An arginine on one strand of the target, the single-stranded DNA-binding protein from Desulfobulbus, is touched by all three binding loops (CDRs) of the starting nanobody. The site also includes further arginines, a tryptophan and a patch of acidic residues.

Target sequence: MKDQNEVRLTGTTDKTRRIATKTGAPMAEVILTVRQDRFRITAFGNVAEHLLARANAGDRLSVTGSLSVSSWKDESTGEWRNSFAVQAWGVELHGEKVSYERKQQAPPVKSGRRNEGYTAGPNDPF

Starting nanobody: QVQLVESGGGLVQAEGSLRLSCLVSGDTFSFDEMGWYRQAPGKQREFVARIDMNDRIGYADSVRGRFTISKDNSKKTLYLQMGSLQPEDTAVYYCRLIYYGDYWGQGTQVTVSS

Backbone model:
Amino acid sequence: MKDQNEVRLTGTTDKTRRIATKTGAPMAEVILTVRQDRFRITAFGNVAEHLLARANAGDRLSVTGSLSVSSWKDESTGEWRNSFAVQAWGVELHGEKVSYERKQQAPPVKSGRRNEGYTAGPNDPF
Amino acid sequence: QVQLVESGGGLVQAEGSLRLSCLVSGDTFSFDEMGWYRQAPGKQREFVARIDMNDRIGYADSVRGRFTISKDNSKKTLYLQMGSLQPEDTAVYYCRLIYYGDYWGQGTQVTVSS
């Protein structure tokens, strides 16, 4: 049985925020309220551009994505803590569906090494 | 990147009030949790108050009823309203932001004279 990580949420969004990454490609972030709970949504590429261009605070937004987790040791207590976000692969806004489109990549680096062109900032999650 | 700048500290007489501010620099005001901590000379840094992304608030027992945490999203600012201050509240107060890890401000000194 393969691992699965898929989240679907529908709720009311706040103002979409643009977050710069080290590569210069924008990340969009929005807080989605579903009933009484608030969820952080992140998006990249065309999905981010769509949200930044079209979403307004108070809009209804449907999201399909994966749950991402980041862990670190709490400096004050010494205990491990987690941050969660839904990284959106698809959104529906104003009746329009937009899905993430992978951009064409440069040829792979030899010997299986990962492409080192993306560099995250000190606390950039991605 | 996220940077935190505290302000509003100073010297105040017992039973007085102060309002601390923590400005979050950058293009975003986003977090899992923000809070205030304090460190008195010779003591470990201790929790004072927190607010999470769901607006759930918690206080240390020693300040409950006297201190109020709040935020202003439009100003990207976290506040700590401190009332009924006592000499035991003397400390450096630090703003903390949790957003894919920990961020701490430089601290602001609060001194409560008897």
């Amino acid at each position: 049985m393969k691992d699965q990580n898929e989240v679907r949420l529908t709720g009311t969004t706040d103002k979409t925020r643009r977050i710069a990454t080290k590569t210069g490609a924008p990340m969009a972030e929005v807080i989605l309220t579903v009933r009484q709970d608030r969820f952080r949504i992140t998006a990249f590429g065309n999905v981010a551009e769509h949200l930044l261009a079209r979403a307004n605070a108070g809009d209804r937004l449907s999201v399909t994505g994966s749950l991402s987790v980041s862990s670190w040791k709490d400096e004050s207590t010494g205990e491990w803590r987690n941050s969660f976000a839904v990284q959106a692969w698809g959104v529906e806004l104003h009746g329009e569906k937009v899905s993430y489109e992978r951009k064409q990549q440069a040829p792979p680096v030899k010997s299986g090494r990962r492409n080192e062109g993306y560099t995250a900032g000190p606390n950039d999650p991605f | 990147q996220v940077q935190l700048v505290e302000s509003g500290g100073g010297l105040v007489q017992a039973e007085g009030s102060l309002r601390l501010s923590c400005l979050v620099s950058g293009d975003t005001f986003s977090f899992d949790e923000m809070g205030w901590y304090r460190q008195a000379p010779g003591k470990q840094r201790e929790f004072v108050a927190r607010i999470d992304m769901n607006d759930r608030i918690g206080y240390a027992d020693s300040v409950r009823g006297r201190f109020t945490i709040s935020k202003d999203n439009s100003k990207k600012t976290l506040y700590l309203q401190m009332g009924s201050l006592q000499p035991e509240d003397t400390a450096v107060y630090y703003c903390r932001l949790i957003y894919y890890g920990d961020y701490w401000g430089q601290g602001t000194q609060v001194t409560v004279s008897s």

All structures and binding outcomes here come from computation, and none has been measured. Residues are numbered sequentially along each chain, not by an antibody scheme.

That arginine, Arg40, forms a salt bridge with the binder's Asp32 and meets its Met53, Tyr99 and Tyr100. Each step mutates the current lead, initially the starting nanobody.

## Step 1: D27N

D27N is predicted to leave binding about the same, and is not kept. In CDR1, the aspartate grazes target Arg18, while the neutral asparagine grazes target Ile19 and Phe126. The charge here seems to contribute little.

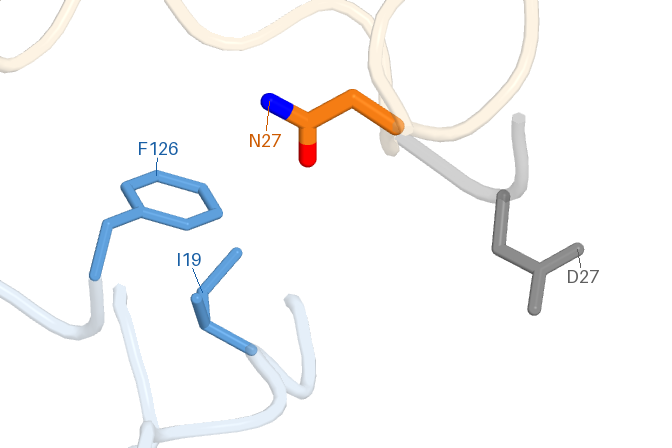
D27N near target Ile19 and Phe126, with the old binder overlaid on the new pose, the old side chain gray, the new one orange and target residues blue. In every panel, a dashed line is a polar contact in that particular model; a bond that most other predictions lack is treated as absent in the text.

## Step 2: R96L

R96L is expected neither to help nor to hurt, so the current lead stands. In CDR3, Arg96 forms a salt bridge with target Asp74 but sits near the like charge of target Arg81, which leucine only brushes. Binder Glu33 also loses its bridge to Arg81. Lost attraction and relieved repulsion may roughly cancel.

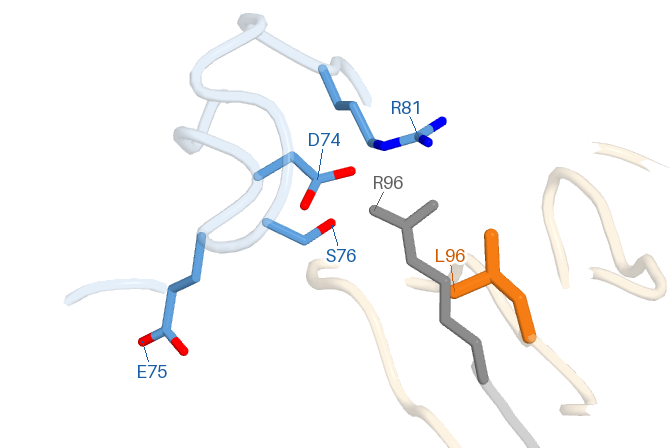
R96L with target Asp74, Glu75, Ser76 and Arg81.

## Step 3: D32Y+M53Q

D32Y+M53Q is predicted to destabilize the complex severely. In the current lead, Asp32 of CDR1 pairs with target Arg40 and hydrogen-bonds to target Ser83, while Met53 of CDR2 lies against target Arg38, Phe39 and Arg40. The variant cannot be placed reliably. Losing the charge, the hydrophobic packing or both could be responsible.

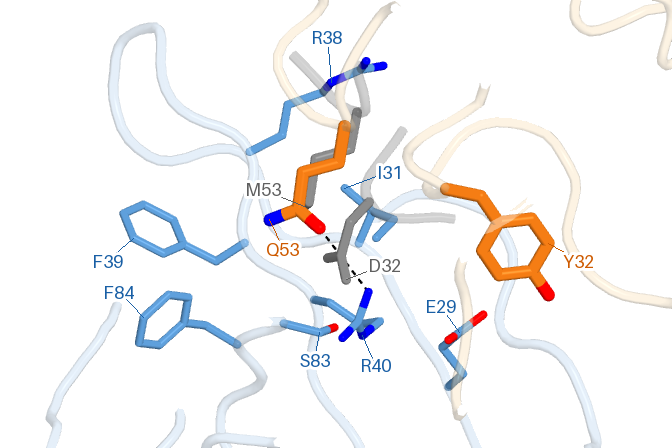
D32Y+M53Q among target residues including Arg38, Phe39, Arg40 and Ser83.

## Step 4: D32S+N54D

The D32S+N54D variant is expected to be a weaker binder. Serine removes the charge facing target Arg40. In CDR2, aspartate replaces an asparagine that rests on target Arg38 and hydrogen-bonds to its backbone, and a carboxylate cannot donate hydrogen bonds as an amide can. The new pose is uncertain, and neither mutation can be singled out.

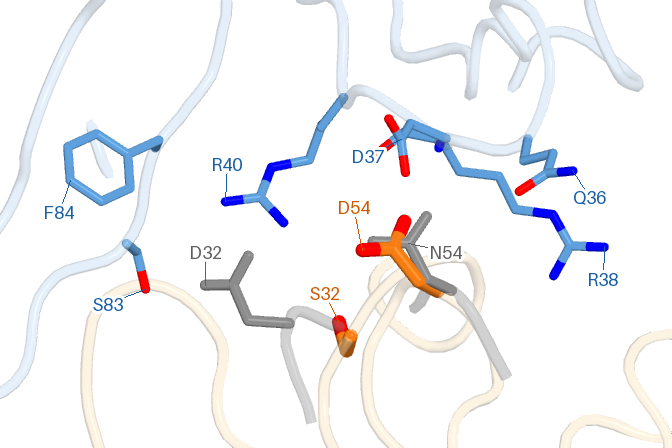
D32S+N54D laid onto the earlier pose, near target Asp37, Arg38, Arg40 and Ser83.

## Step 5: Y99Q+G101R

Y99Q+G101R, in CDR3, is predicted to diminish binding. Tyr99 hydrogen-bonds to target Glu29 and lies against it and Arg40, while Gly101 skims target Trp72. No dependable pose emerges, so the lost ring and the added bulk at position 101 both remain possible causes.

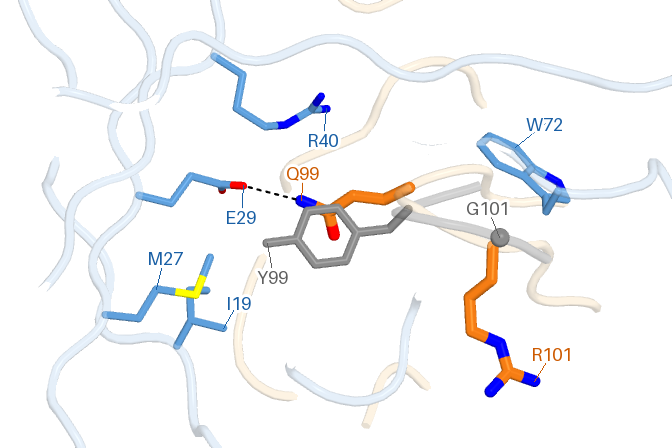
Y99Q+G101R with target residues including Glu29, Arg40 and Trp72.

## Step 6: F29W+D102R

F29W+D102R is predicted to boost binding, and both mutations enter the current lead. In CDR3, Asp102 sits near the like charges of target Asp74 and Glu75. Arginine instead forms a salt bridge with Glu75 and a hydrogen bond to the backbone of target Lys73. In CDR1, Phe29 brushes target Arg17, and tryptophan finds no lasting contact.

Charge reversal is the likelier explanation, but the mutations come together and the pose shifts, bringing binder Ser30 against target Ile31.

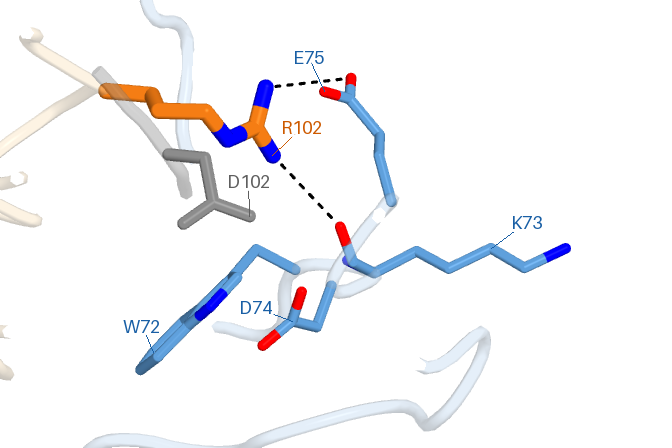
D102R beside target Trp72, Lys73, Asp74 and Glu75.

## Step 7: D55Y

D55Y is expected to hurt badly. Asp55 in CDR2 forms a salt bridge with target Arg38 in the starting design, though it only grazes that residue in the current lead. The variant has no trustworthy pose. A negative charge may still be useful here, but so faint a contact does not explain so large a loss.

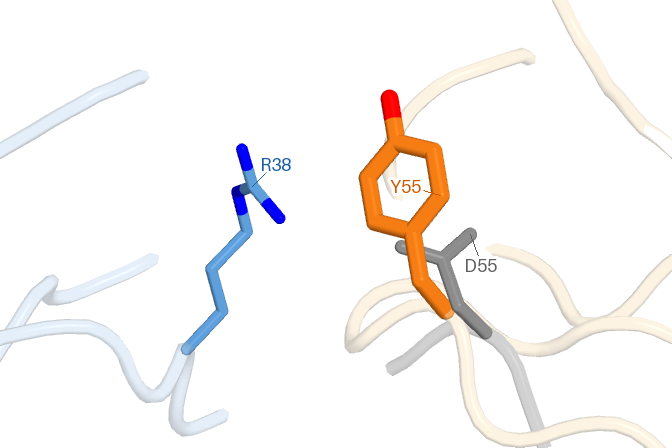
D55Y near target Arg38.

## Step 8: D27P+G58A

D27P+G58A is predicted to stabilize the complex, and the pair is carried forward. Asp27 by now leans on target Arg17, whereas proline settles against target Ile19, a suitable hydrophobic partner for its ring. As the pose shifts, binder Thr28 gains hydrogen bonds to target Arg17 and Glu29, and binder Ser30 loses its bond to Glu29.

Position 58 in CDR2 makes no persistent contact before or after. Both mutations could stiffen the backbone, so neither can take sole credit.

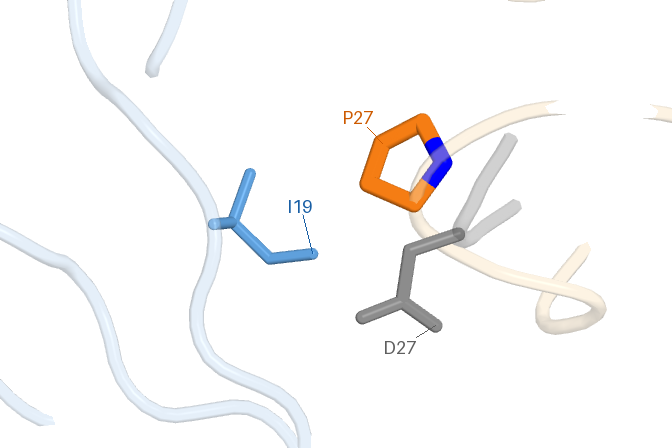
D27P beside target Ile19, with the old binder overlaid on the new pose.

## Step 9: N54H

With N54H, the nanobody is expected to be a much weaker binder. Histidine loses asparagine's hold on target Arg38, including the hydrogen bond to its backbone. The pose moves, and binder Pro27 and Thr28 lose the contacts gained in step 8. The larger ring probably fits poorly against this strand.

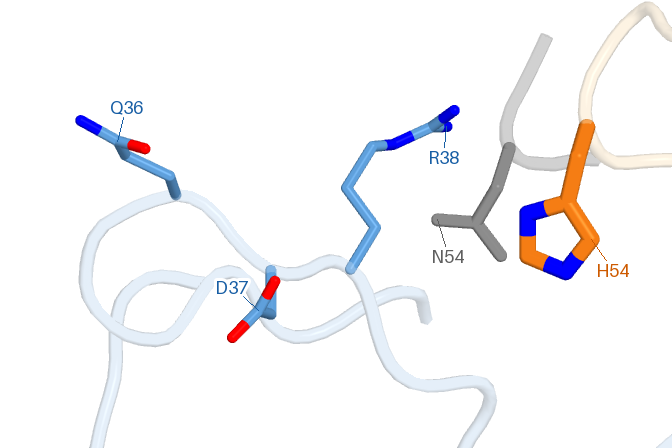
N54H with target Gln36, Asp37 and Arg38.

## Step 10: F31L

F31L is predicted to diminish binding sharply. Phe31 in CDR1 hardly reaches target Arg40, and the variant's placement is uncertain, so direct contacts do not account for the result. The aromatic ring may support the shape of its own loop.

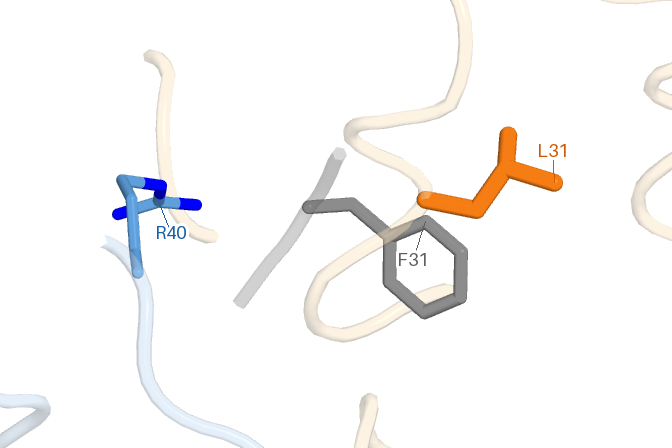
F31L laid onto the earlier pose, near target Arg40.

## Step 11: R102E

R102E is expected to hurt. In the current lead, Arg102 pairs with target Glu75 and hydrogen-bonds to the backbone of target Glu116. Glutamate still touches target Trp72 and Glu75, but puts negative charge back beside the acidic Asp74 and Glu75. This single mutation supports the charge explanation for step 6.

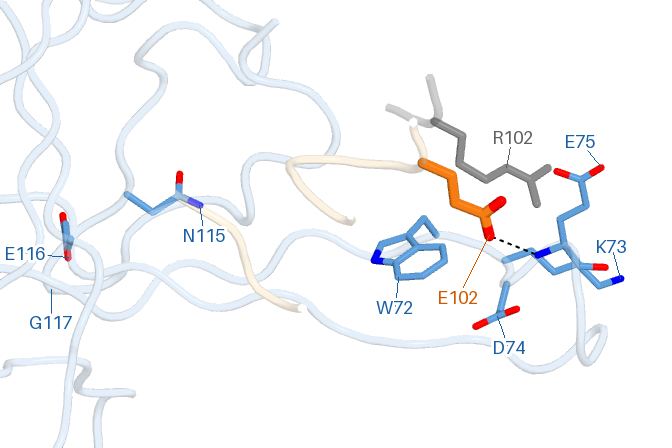
R102E among target residues including Trp72, Asp74, Glu75 and Glu116.

## Step 12: S30W

S30W is expected to give a stronger binder and joins the current lead. In CDR1, serine touches target Ile31 and hydrogen-bonds to target Arg40. Tryptophan keeps the Ile31 contact, bonds to Arg40 through its own backbone, and adds packing against target Arg38 and a hydrogen bond to target Asp14. The indole's broad face and NH donor appear to suit this partly polar surface.

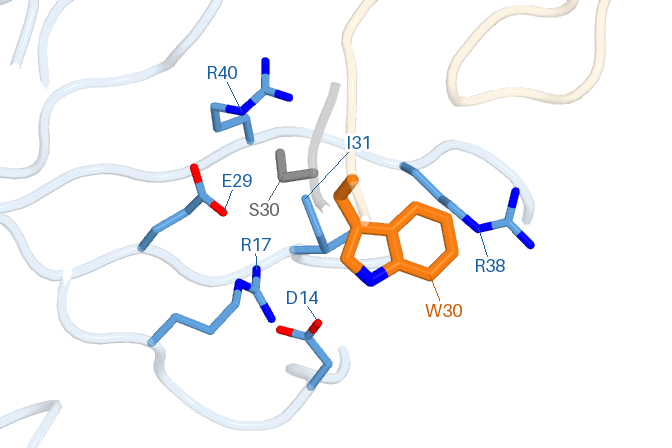
S30W with target residues including Asp14, Ile31, Arg38 and Arg40.

## Step 13: R50Q

R50Q is predicted to destabilize the complex. Arg50 in CDR2 lies against target Arg81 despite their like charges, while glutamine makes no stable contact. The pose shifts, separating binder Thr28 from target Arg17 and binder Glu33 from target Trp72. Arginines can stack on one another, and here the packing may outweigh the repulsion.

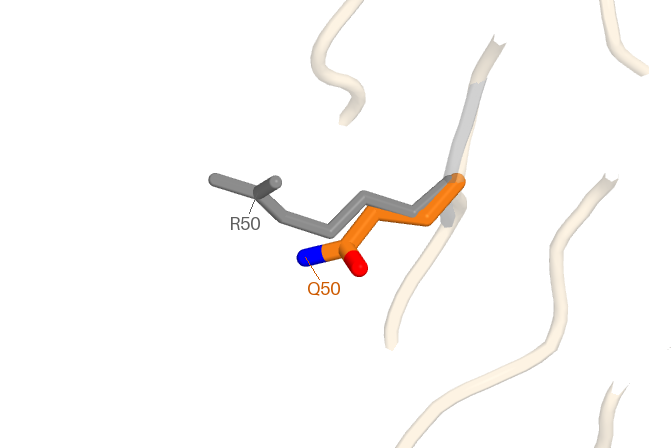
R50Q with the old binder overlaid on the new pose and no target residue close enough to draw.

## Step 14: N54L

N54L is expected to hurt greatly. Leucine touches target Ile31, Arg38 and Arg40 and bonds to Arg38 through its own backbone, but its side chain cannot form asparagine's hydrogen bond. As with histidine, the pose shifts and binder Pro27 and Thr28 lose their partners. The small amide may help align the whole interface, a role that extra local packing does not fill.

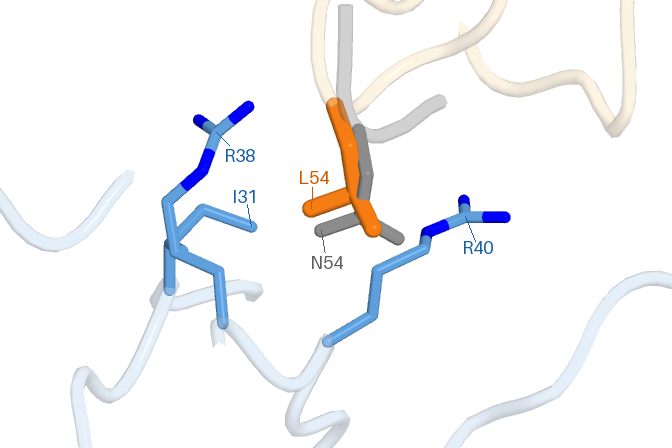
N54L near target Ile31, Arg38 and Arg40, with the old binder overlaid on the new pose.

## Step 15: R102K

Predicted binding is essentially unchanged by R102K, and arginine stays. Lysine preserves the salt bridge with target Glu75, while exchanging the hydrogen bond to target Glu116 for bonds to target Lys73 and Asn115. Positive charge seems to matter more than which side chain carries it.

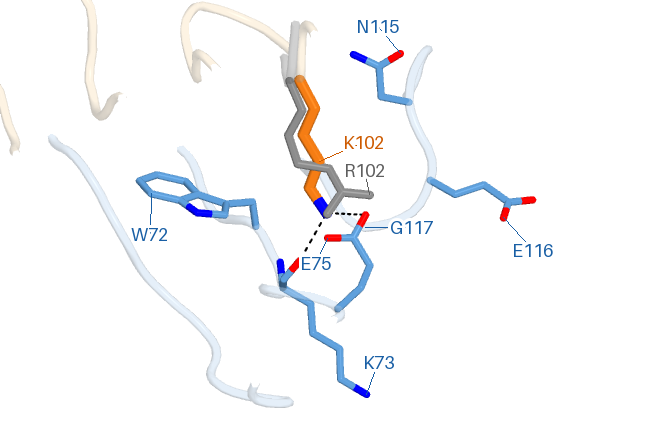
R102K with target residues including Lys73, Glu75, Asn115 and Glu116.

## Step 16: T28D+Y99F

T28D+Y99F is predicted to diminish binding greatly. Binder Thr28 and Tyr99 both hydrogen-bond to target Glu29, and neither replacement does. Asp28 gains a salt bridge with target Lys15 and bonds through its backbone to target Arg17, while Phe99 retains only the packing against target Arg40. Depriving Glu29 of hydroxyl partners is a plausible cause, though the two effects cannot be separated.

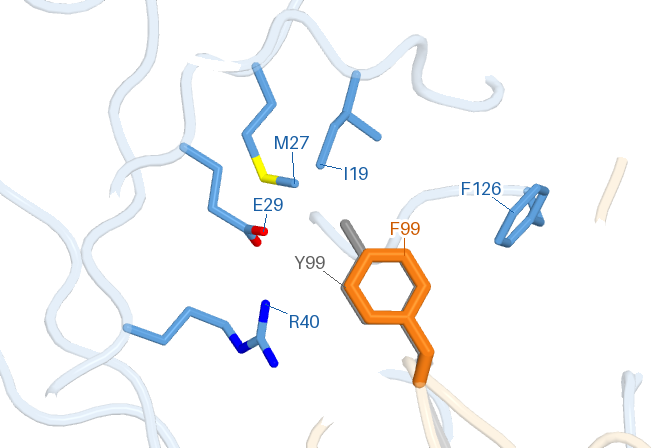
Y99F with target Ile19, Met27, Glu29, Arg40 and Phe126.

## The final design

The best design is the lead from step 12, carrying D27P+F29W+S30W+G58A+D102R. It is expected to be a far stronger binder than the starting nanobody, and its interface is modelled with confidence.

Final sequence: QVQLVESGGGLVQAEGSLRLSCLVSGPTWWFDEMGWYRQAPGKQREFVARIDMNDRIAYADSVRGRFTISKDNSKKTLYLQMGSLQPEDTAVYYCRLIYYGRYWGQGTQVTVSS

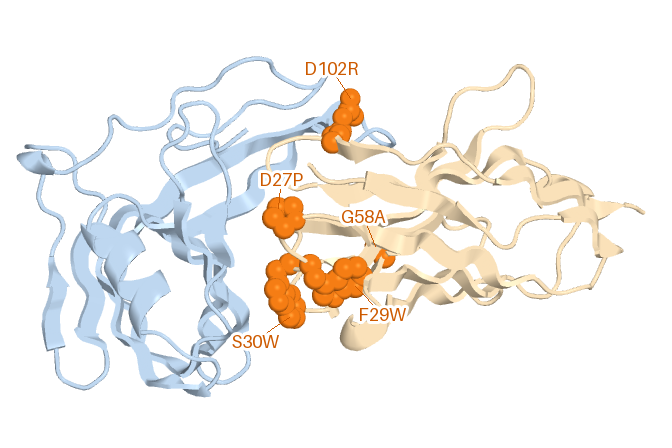
The whole final complex, with the target pale blue, the binder pale orange and side chains that differ from the start as orange spheres.

## What this target wants

Along the target's strands, the predictions favor tryptophan at binder position 30, against target Ile31 and Arg38, and asparagine at 54, bonded to the Arg38 backbone. Facing target Glu75, they favor a positive side chain at 102, either arginine or lysine.

Paired mutations give less direct support for hydroxyl groups at binder positions 28 and 99 facing target Glu29, aspartate at 32 facing target Arg40, methionine at 53 against target Phe39, and proline at 27 beside target Ile19.

The predictions argue against an acid at binder position 102 and against histidine or leucine at 54. They also favor keeping the binder's Phe31, Arg50 and Asp55, whose contacts can look faint or unfavorable but whose tested replacements are all expected to weaken binding.